# Side-chain swaps in an antibody Fv against a bacterial DUF6915 domain-containing protein

Target: MKSWHHCKSSVRHFGGIEEDYIKIHQWFDRTKDHYADIRHRALRHHTLGIKQCEDKFGEVICNADNKWVPVRSIAEQHIREDIGFIPSVQDWLKEMKPAKWMVSTRKNILKTKKLM

Starting Fv: VH: EVQLVQSGAELKKPGESLKISCKASGYSFTDYFIVWVRQMPGEGLEWMGSINPYYSIARYSLSFEGRVTFSVDKSTTTAYLQWSSLKVSDSAIYYCARFPIYLRLGDDDFPWGQGTLVTVSS VL: DIVMTQSPSSLSASVGDRVTITCRASQSVGFFLNWYQQKPGKAPKVLIYAASNLQSGIPSRFSGSGSGSHFTLTISSLQPEDFATYYCQEYTRLPNATFGQGTKVEIK

Computed backbone of the complex, before any changes:
């Protein structure tokens, strides 16, 4: 399992044991459940994903060695191991072409009023 | 609702063993430390140590190491504090509390049990 | 080991007063510090955690500040229900967490 390899690496970097880190690494990798190719990483493998990880798991965790480990450090390690650097949301969006349906239009607003 | 419910008051003699309980409910028991705190009559709070319920690994503050034992039963979501041989100086109120493993700035809490009075007298 | 020293040990104040309690650590504890309130015959409850975070359900007249080795708990307008003993507690390395000796607040 990919999450398990990240957990072994977290132990080497921060101490503790693999189970300290499994929920965080699985959270990054669970986007695979929604999109089967490597682009599933666009959903969480970025600087905003790190903040979302902190929102979900807090800012620090206490590991089995009774050390407080920053969740940001664990998240950054995960992303660097998968991608080689920490992309921004903008880095991911550069690979996506803008489309007309991505913006609000008068037509969309009128459709919503009609349904309401 | 998170609740920590401790066992009732104990009246003991020196040299007797004792095991008191802290039943946790309303949360995932293995996701948080259980901690133990002593308060001697008329005194302040003393941190005794913690147990990680997932690993059943207890850590004791220096003054309590070798004097007490922490344990957990995951199936009953219950933590235990135990003495093998009580002393009169063990007379105190003992609290259990839940302490975060994942500290969330802005949305965390620290529930406490109601305390267990232990009286050790000849 | 970290020694936590509270000041003052006790104080008397009137309803409406601003009350400040300080806590000093013998070495830096970062932001890993909680403030607790304990009323007679009751378990402690947290007021402030991680130096400055107000616990949900605690009145906004309570605030915490500081980091490193010097921390304050402030009650901006003391109320009759605030008479209690207050404790700071550092937790930089469990199990070596340490409480301060306490500050008793009496209402005149």
């Amino acid at each position: 399992m990919k999450s398990w390899h990240h957990c072994k690496s977290s132990v080497r970097h921060f101490g503790g044991i693999e189970e300290d880190y499994i929920k965080i690494h699985q959270w990054f990798d669970r986007t695979k459940d929604h999109y089967a190719d490597i682009r599933h990483r666009a959903l969480r493998h970025h600087t905003l994903g790190i903040k979302q990880c902190e929102d979900k798991f807090g800012e620090v965790i206490c590991n089995a060695d009774n050390k407080w480990v920053p969740v940001r450090s664990i998240a950054e390690q995960h992303i660097r191991e998968d991608i080689g650097f920490i992309p921004s949301v903008q880095d991911w969006l550069k690979e996506m072409k803008p489309a007309k349906w991505m913006v609000s239009t008068r037509k969309n607003i009128l459709k919503t009023k009609k349904l309401m | 609702e998170v609740q920590l419910v401790q066992s009732g008051a104990e009246l003991k003699k020196p040299g007797e063993s004792l095991k008191i309980s802290c039943k946790a409910s309303g949360y995932s028991f293995t996701d948080y430390f259980i901690v133990w705190v002593r308060q001697m009559p008329g005194e302040g709070l003393e941190w005794m140590g913690s147990i990680n319920p997932y690993y059943s690994i207890a850590r004791y503050s220096l003054s309590f190491e070798g004097r007490v034992t922490f344990s957990v039963d995951k199936s009953t979501t219950t933590a235990y504090l135990q003495w093998s041989s009580l002393k009169v100086s063990d007379s105190a109120i003992y609290y259990c509390a839940r302490f975060p493993i994942y500290l969330r700035l802005g949305d965390d809490d620290f529930p406490w049990g109601q305390g267990t009075l232990v009286t050790v007298s000849s | 080991d970290i020694v936590m020293t509270q000041s003052p040990s006790s104080l008397s104040a009137s309803v409406g007063d601003r009350v400040t309690i300080t806590c000093r650590a013998s070495q830096s504890v970062g932001f890993f510090l909680n403030w607790y309130q304990q009323k007679p015959g009751k378990a402690p409850k947290v007021l402030i955690y991680a130096a400055s975070n107000l616990q949900s359900g605690i009145p906004s007249r309570f605030s915490g500040s500081g980091s490193g080795s010097h921390f304050t708990l402030t009650i901006s307008s003391l109320q009759p229900e605030d008479f209690a003993t207050y404790y700071c507690q550092e937790y930089t390395r469990l199990p070596n967490a340490t409480f301060g000796q306490g500050t008793k607040v009496e209402i005149k």

The site on this DUF6915 protein runs from helical Glu54 to Phe57, through a loop at Gly58 and Glu59, into the strands and turn spanning Val60 to Trp68. Target Ile17, Glu19, Asp20 and Lys23 form a further patch. In the starting Fv, CDR-H3 pairs with the target backbone at Glu59, Val60 and Cys62, while VL aromatics meet target Trp68.

Binder residues are labeled VH or VL and numbered sequentially along each chain. Every structure here, and every gain, loss or unchanged result, is a computational estimate rather than a measurement.

## VH Asp107 to Arg

Swapping VH Asp107 to Arg is computed to be favorable. This CDR-H3 aspartate has no lasting target contact, whereas arginine hydrogen-bonds to the backbone of target Glu54 and Asp55. Its reach and positive charge probably suit this acidic helix end. VH Tyr55 loses its bond to the target Asp20 backbone, but the variant becomes the parent.

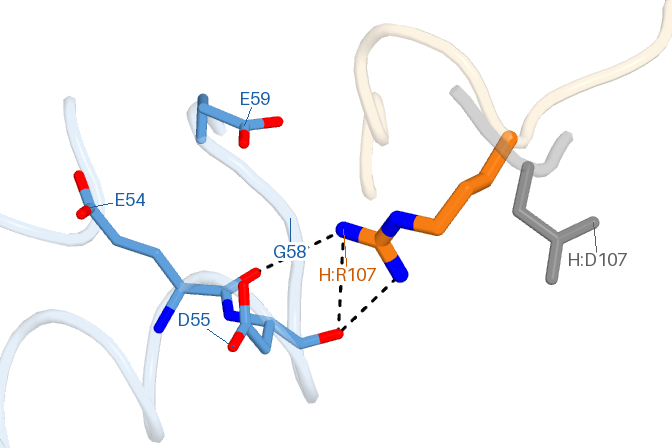
VH Asp107 (gray) to Arg (orange), with target Glu54, Asp55, Gly58 and Glu59 (blue). These views use one predicted model apiece and draw its polar contacts as dashes; the discussion ignores those that don't recur across predictions.

## VL Phe32 to Ile

VL Phe32 to Ile is far inferior to the parent by the score. The CDR-L1 ring rests against target Val60 and Trp68, and the variant cannot be placed reliably. A branched aliphatic group apparently cannot replace that broad aromatic face.

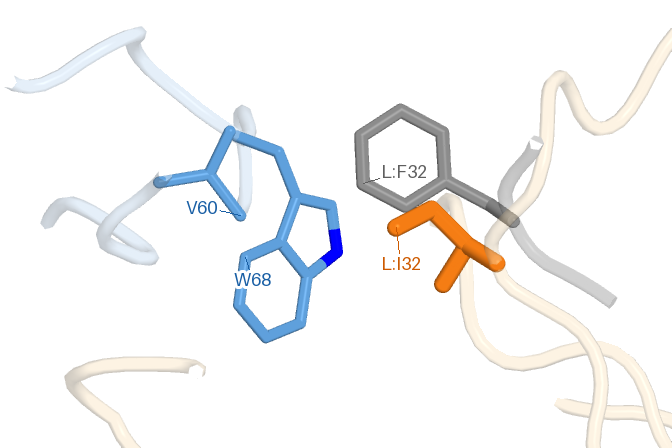
VL Phe32 to Ile beside target Val60 and Trp68.

## VH Tyr55 to Asn

Changing VH Tyr55 to Asn is neutral by the score. In CDR-H2, tyrosine contacts target Ile17 and Ala64 and hydrogen-bonds to Asp20; asparagine only grazes Ile17. VH Tyr54 now settles against target Glu19, perhaps compensating. The parent keeps tyrosine.

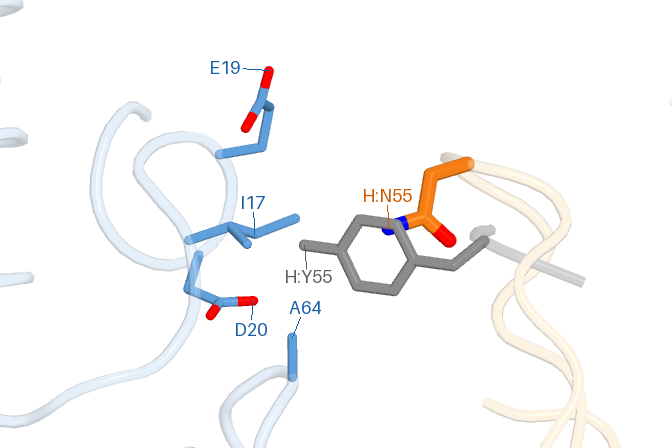
VH Tyr55 to Asn with target Ile17, Glu19, Asp20 and Ala64.

## VL Arg93 to Ser

VL Arg93 to Ser leaves predicted stability about the same. Either residue at this CDR-L3 position merely brushes target Asn66, so the arginine seems to contribute little. The swap is not kept.

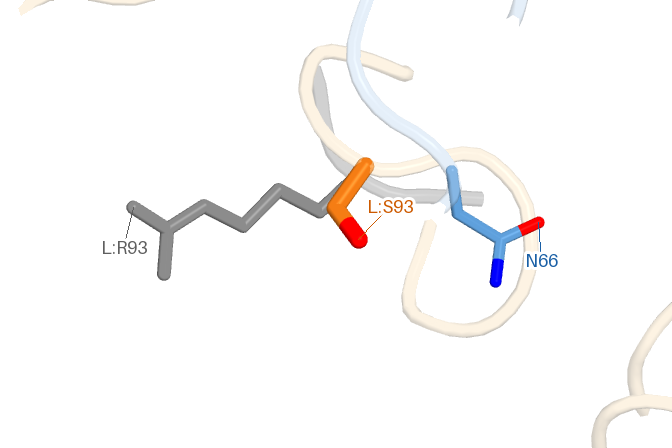
VL Arg93 to Ser near target Asn66.

## VL Phe32 to Gly

VL Phe32 to Gly is predicted to destabilize the complex greatly. Glycine removes the side chain covering target Val60 and Trp68, and no dependable binding geometry emerges. Together with the isoleucine round, this suggests that the ring itself matters.

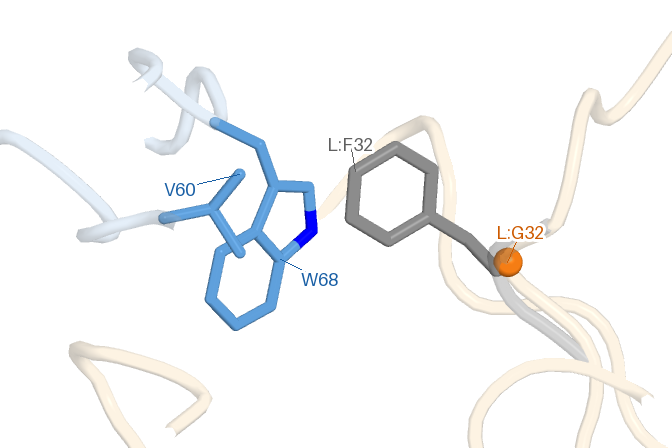
VL Phe32 to Gly, overlaid on the parent's pose, with target Val60 and Trp68.

## VH Ile101 to Met

Replacing VH Ile101 with Met is computed to be highly unfavorable. This CDR-H3 isoleucine lies against target Cys62 and shares a backbone hydrogen bond with it. The variant's placement is uncertain. Beta branching may hold the loop extended for pairing better than flexible methionine does.

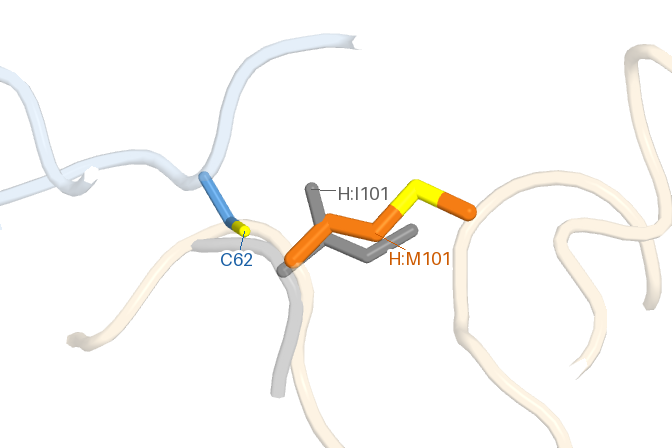
VH Ile101 to Met beside target Cys62.

## VH Leu103 to Tyr

By the score, VH Leu103 to Tyr is greatly inferior. The CDR-H3 leucine pairs with the backbone of target Glu59 and Val60 while nestling against Val60 and Trp68. Tyrosine yields no trustworthy arrangement, possibly because it is too bulky for this spot.

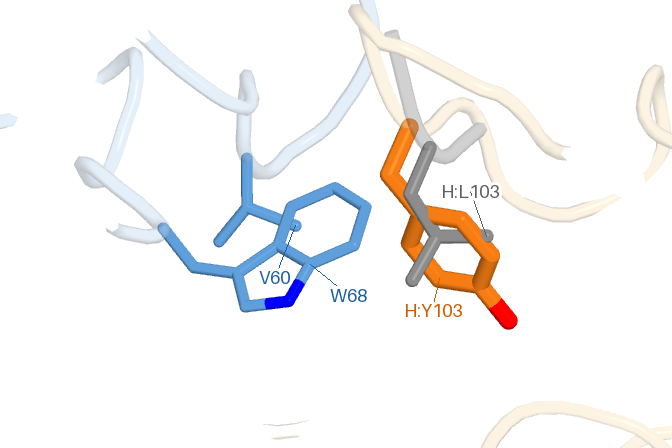
VH Leu103 to Tyr, overlaid on the parent's pose, with target Val60 and Trp68.

## VH Leu105 to Asn

VH Leu105 to Asn is predicted to destabilize the complex. In CDR-H3, leucine leans on target Glu59 and bonds to it through its own backbone. Asparagine only skims target Glu54, Asp55, Phe57 and Gly58. VH Arg104 gains packing and a salt bridge with target Glu59 but leaves Gly58, and VH Arg107 loses its bond to target Glu54. The polar replacement seems to shift the loop.

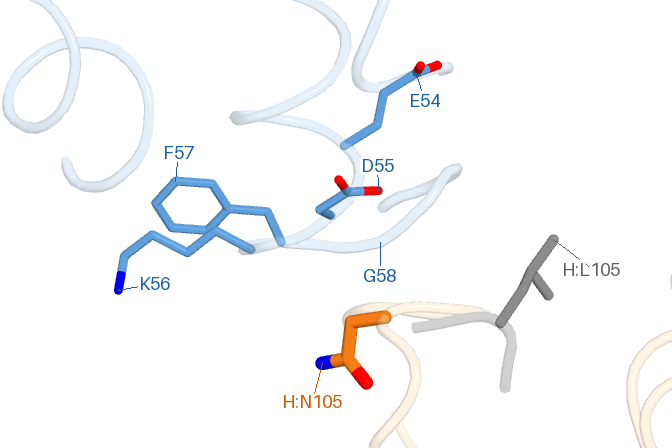
VH Leu105 to Asn, with the parent overlaid on the new pose, near target Glu54 through Gly58.

## VH Leu105 to His

VH Leu105 to His is computed to be strongly unfavorable. No reliable model shows what replaces leucine's contacts with target Glu59. Histidine, like asparagine, may be too polar here.

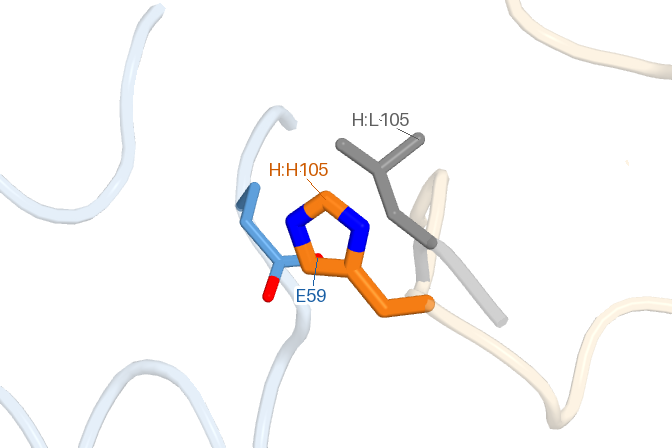
VH Leu105 to His, overlaid on the parent's pose, with target Glu59.

## VH Arg107 to Val

With VH Arg107 swapped to Val, the design is inferior by the score. Valine's side chain cannot donate arginine's hydrogen bonds to the backbone of target Glu54 and Asp55. That is a plausible cause, although the variant's pose is unresolved.

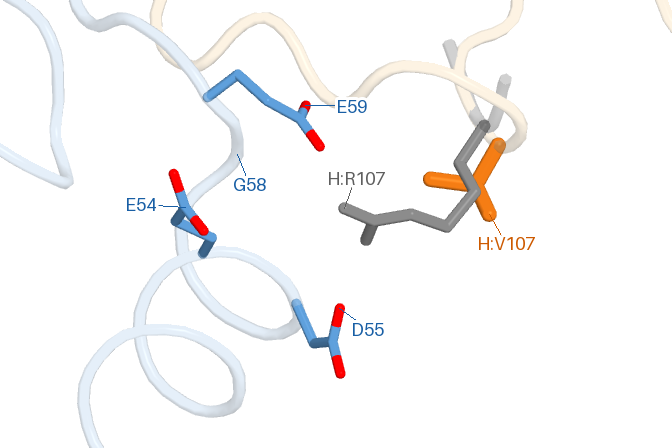
VH Arg107 to Val with target Glu54, Asp55, Gly58 and Glu59.

## VH Arg107 to Leu

VH Arg107 to Leu is computed to be unfavorable. Leucine finds no persistent partner in place of target Glu54 and Asp55, and VL Arg93 now approaches the like-charged target Lys67. Both hydrophobic swaps point to a preference for a long hydrogen-bond donor, and arginine stays.

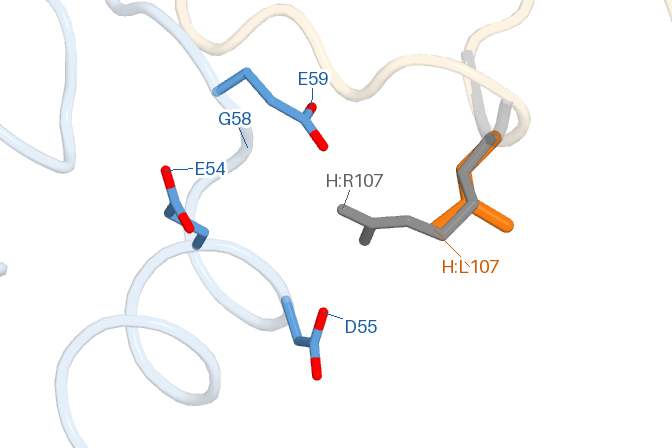
VH Arg107 to Leu with target Glu54, Asp55, Gly58 and Glu59.

## VH Pro100 to Asp

VH Pro100 to Asp is predicted to destabilize the complex severely. The proline hardly meets target Trp68 and the variant has no well-defined placement, so contacts do not explain the loss. Proline may instead shape CDR-H3 for the adjoining backbone pairing.

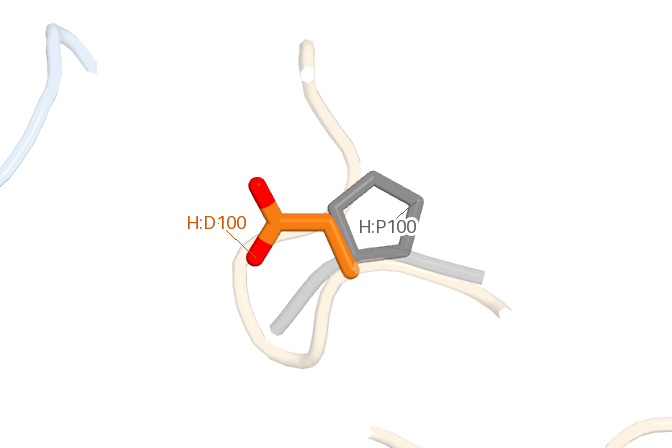
VH Pro100 to Asp, overlaid on the parent's pose, with no target residue close enough to draw.

## VL Pro95 to Asn

VL Pro95 to Asn is superior by the score and becomes the parent. The CDR-L3 proline sits against target Asn66, which asparagine touches only lightly, and VH Arg107 loses its bond to target Glu54. These contacts do not account for the gain; added backbone freedom is one possibility.

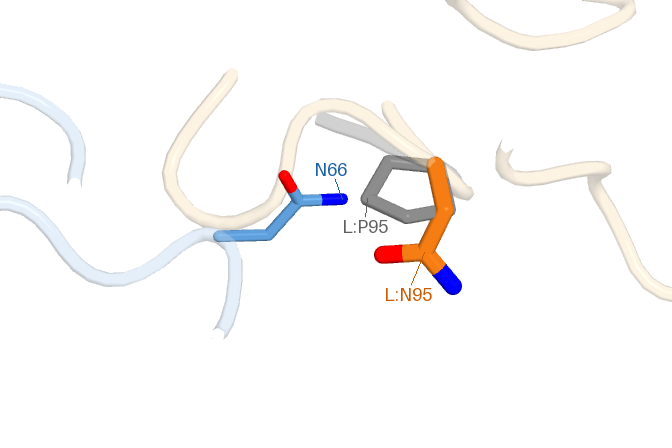
VL Pro95 to Asn beside target Asn66.

## VL Arg93 to Ile

VL Arg93 to Ile is predicted to stabilize the complex and is carried forward. Both residues graze target Asn66 and Lys67, and isoleucine also brushes Asp65. Elsewhere, VH Ser50 gains a hydrogen bond to target Asn66, and VH Arg59 gains packing and a salt bridge with target Asp65. Serine was neutral on the earlier parent, so charge removal alone seems insufficient; isoleucine's shape may help seat the loop.

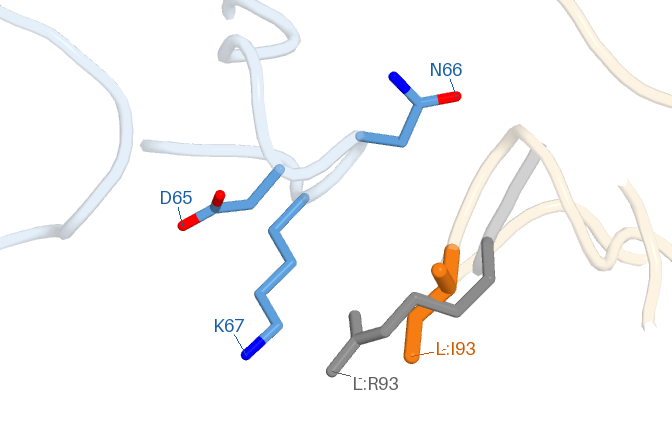
VL Arg93 to Ile with target Asp65, Asn66 and Lys67.

## VL Tyr91 to Leu

Swapping VL Tyr91 to Leu is computed to be very unfavorable. This CDR-L3 position keeps its backbone hydrogen bond to target Trp68 but stops packing against it, as does VH Phe99. VH Arg59 loses its hold on target Asp65, while VH Tyr55 gains contact with target Ala64. The ring probably helps organize the aromatic cluster.

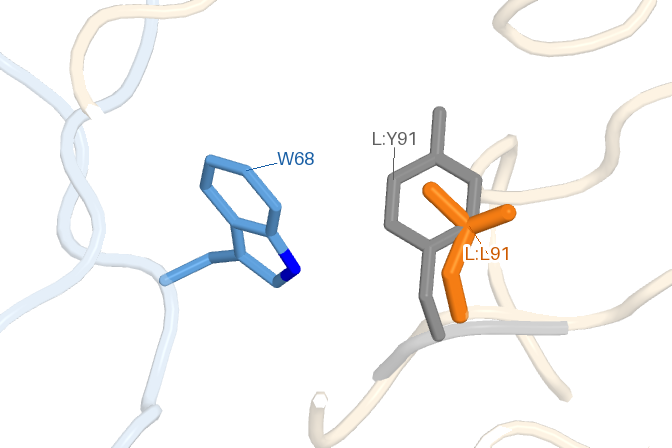
VL Tyr91 to Leu beside target Trp68.

## VH Leu105 to Phe

VH Leu105 to Phe is about level with the parent by the score. Phenylalanine preserves both the packing and the backbone hydrogen bond with target Glu59, suggesting that hydrophobic character matters more than exact shape. The parent retains leucine.

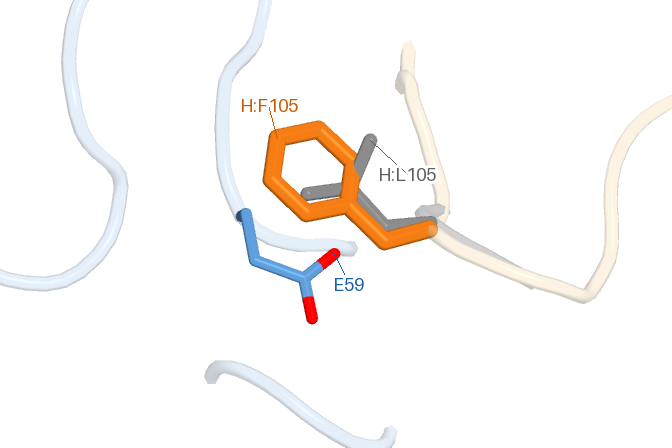
VH Leu105 to Phe beside target Glu59.

## The resulting design and what the target favors

The best design carries VH Asp107 to Arg, VL Pro95 to Asn and VL Arg93 to Ile. It is far superior to the start by the score, and its interface is predicted with confidence.

Final Fv: VH: EVQLVQSGAELKKPGESLKISCKASGYSFTDYFIVWVRQMPGEGLEWMGSINPYYSIARYSLSFEGRVTFSVDKSTTTAYLQWSSLKVSDSAIYYCARFPIYLRLGRDDFPWGQGTLVTVSS VL: DIVMTQSPSSLSASVGDRVTITCRASQSVGFFLNWYQQKPGKAPKVLIYAASNLQSGIPSRFSGSGSGSHFTLTISSLQPEDFATYYCQEYTILNNATFGQGTKVEIK

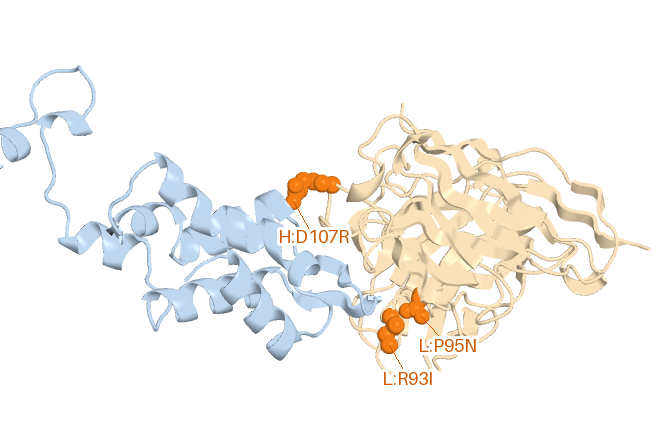
The final complex, with the target pale blue, the binder pale orange and side chains changed from the start as orange spheres.

The predictions favor a CDR-H3 that pairs with the target backbone at Glu59, Val60 and Cys62. It is best served by VH Pro100, beta-branched VH Ile101, aliphatic VH Leu103 and a hydrophobic Leu or Phe at VH 105. Around target Trp68, they favor rings at VL Phe32 and VL Tyr91, joined in the model by VH Phe99.

At the acidic helix end, the preferred residue is VH Arg107, which finishes bonded to the target Asp55 backbone. Near target Asp65 and Asn66, VL Ile93 and VL Asn95 are favored. In the final model, VH Ser50, VL Leu94 and VL Asn95 all hydrogen-bond to target Asn66, and VH Arg59 forms a salt bridge with target Asp65.

VH 55 tolerates asparagine. The predictions argue against removing either VL ring, placing Asp, Met or Tyr at VH 100, 101 or 103 respectively, making VH 105 polar, or making VH 107 aliphatic.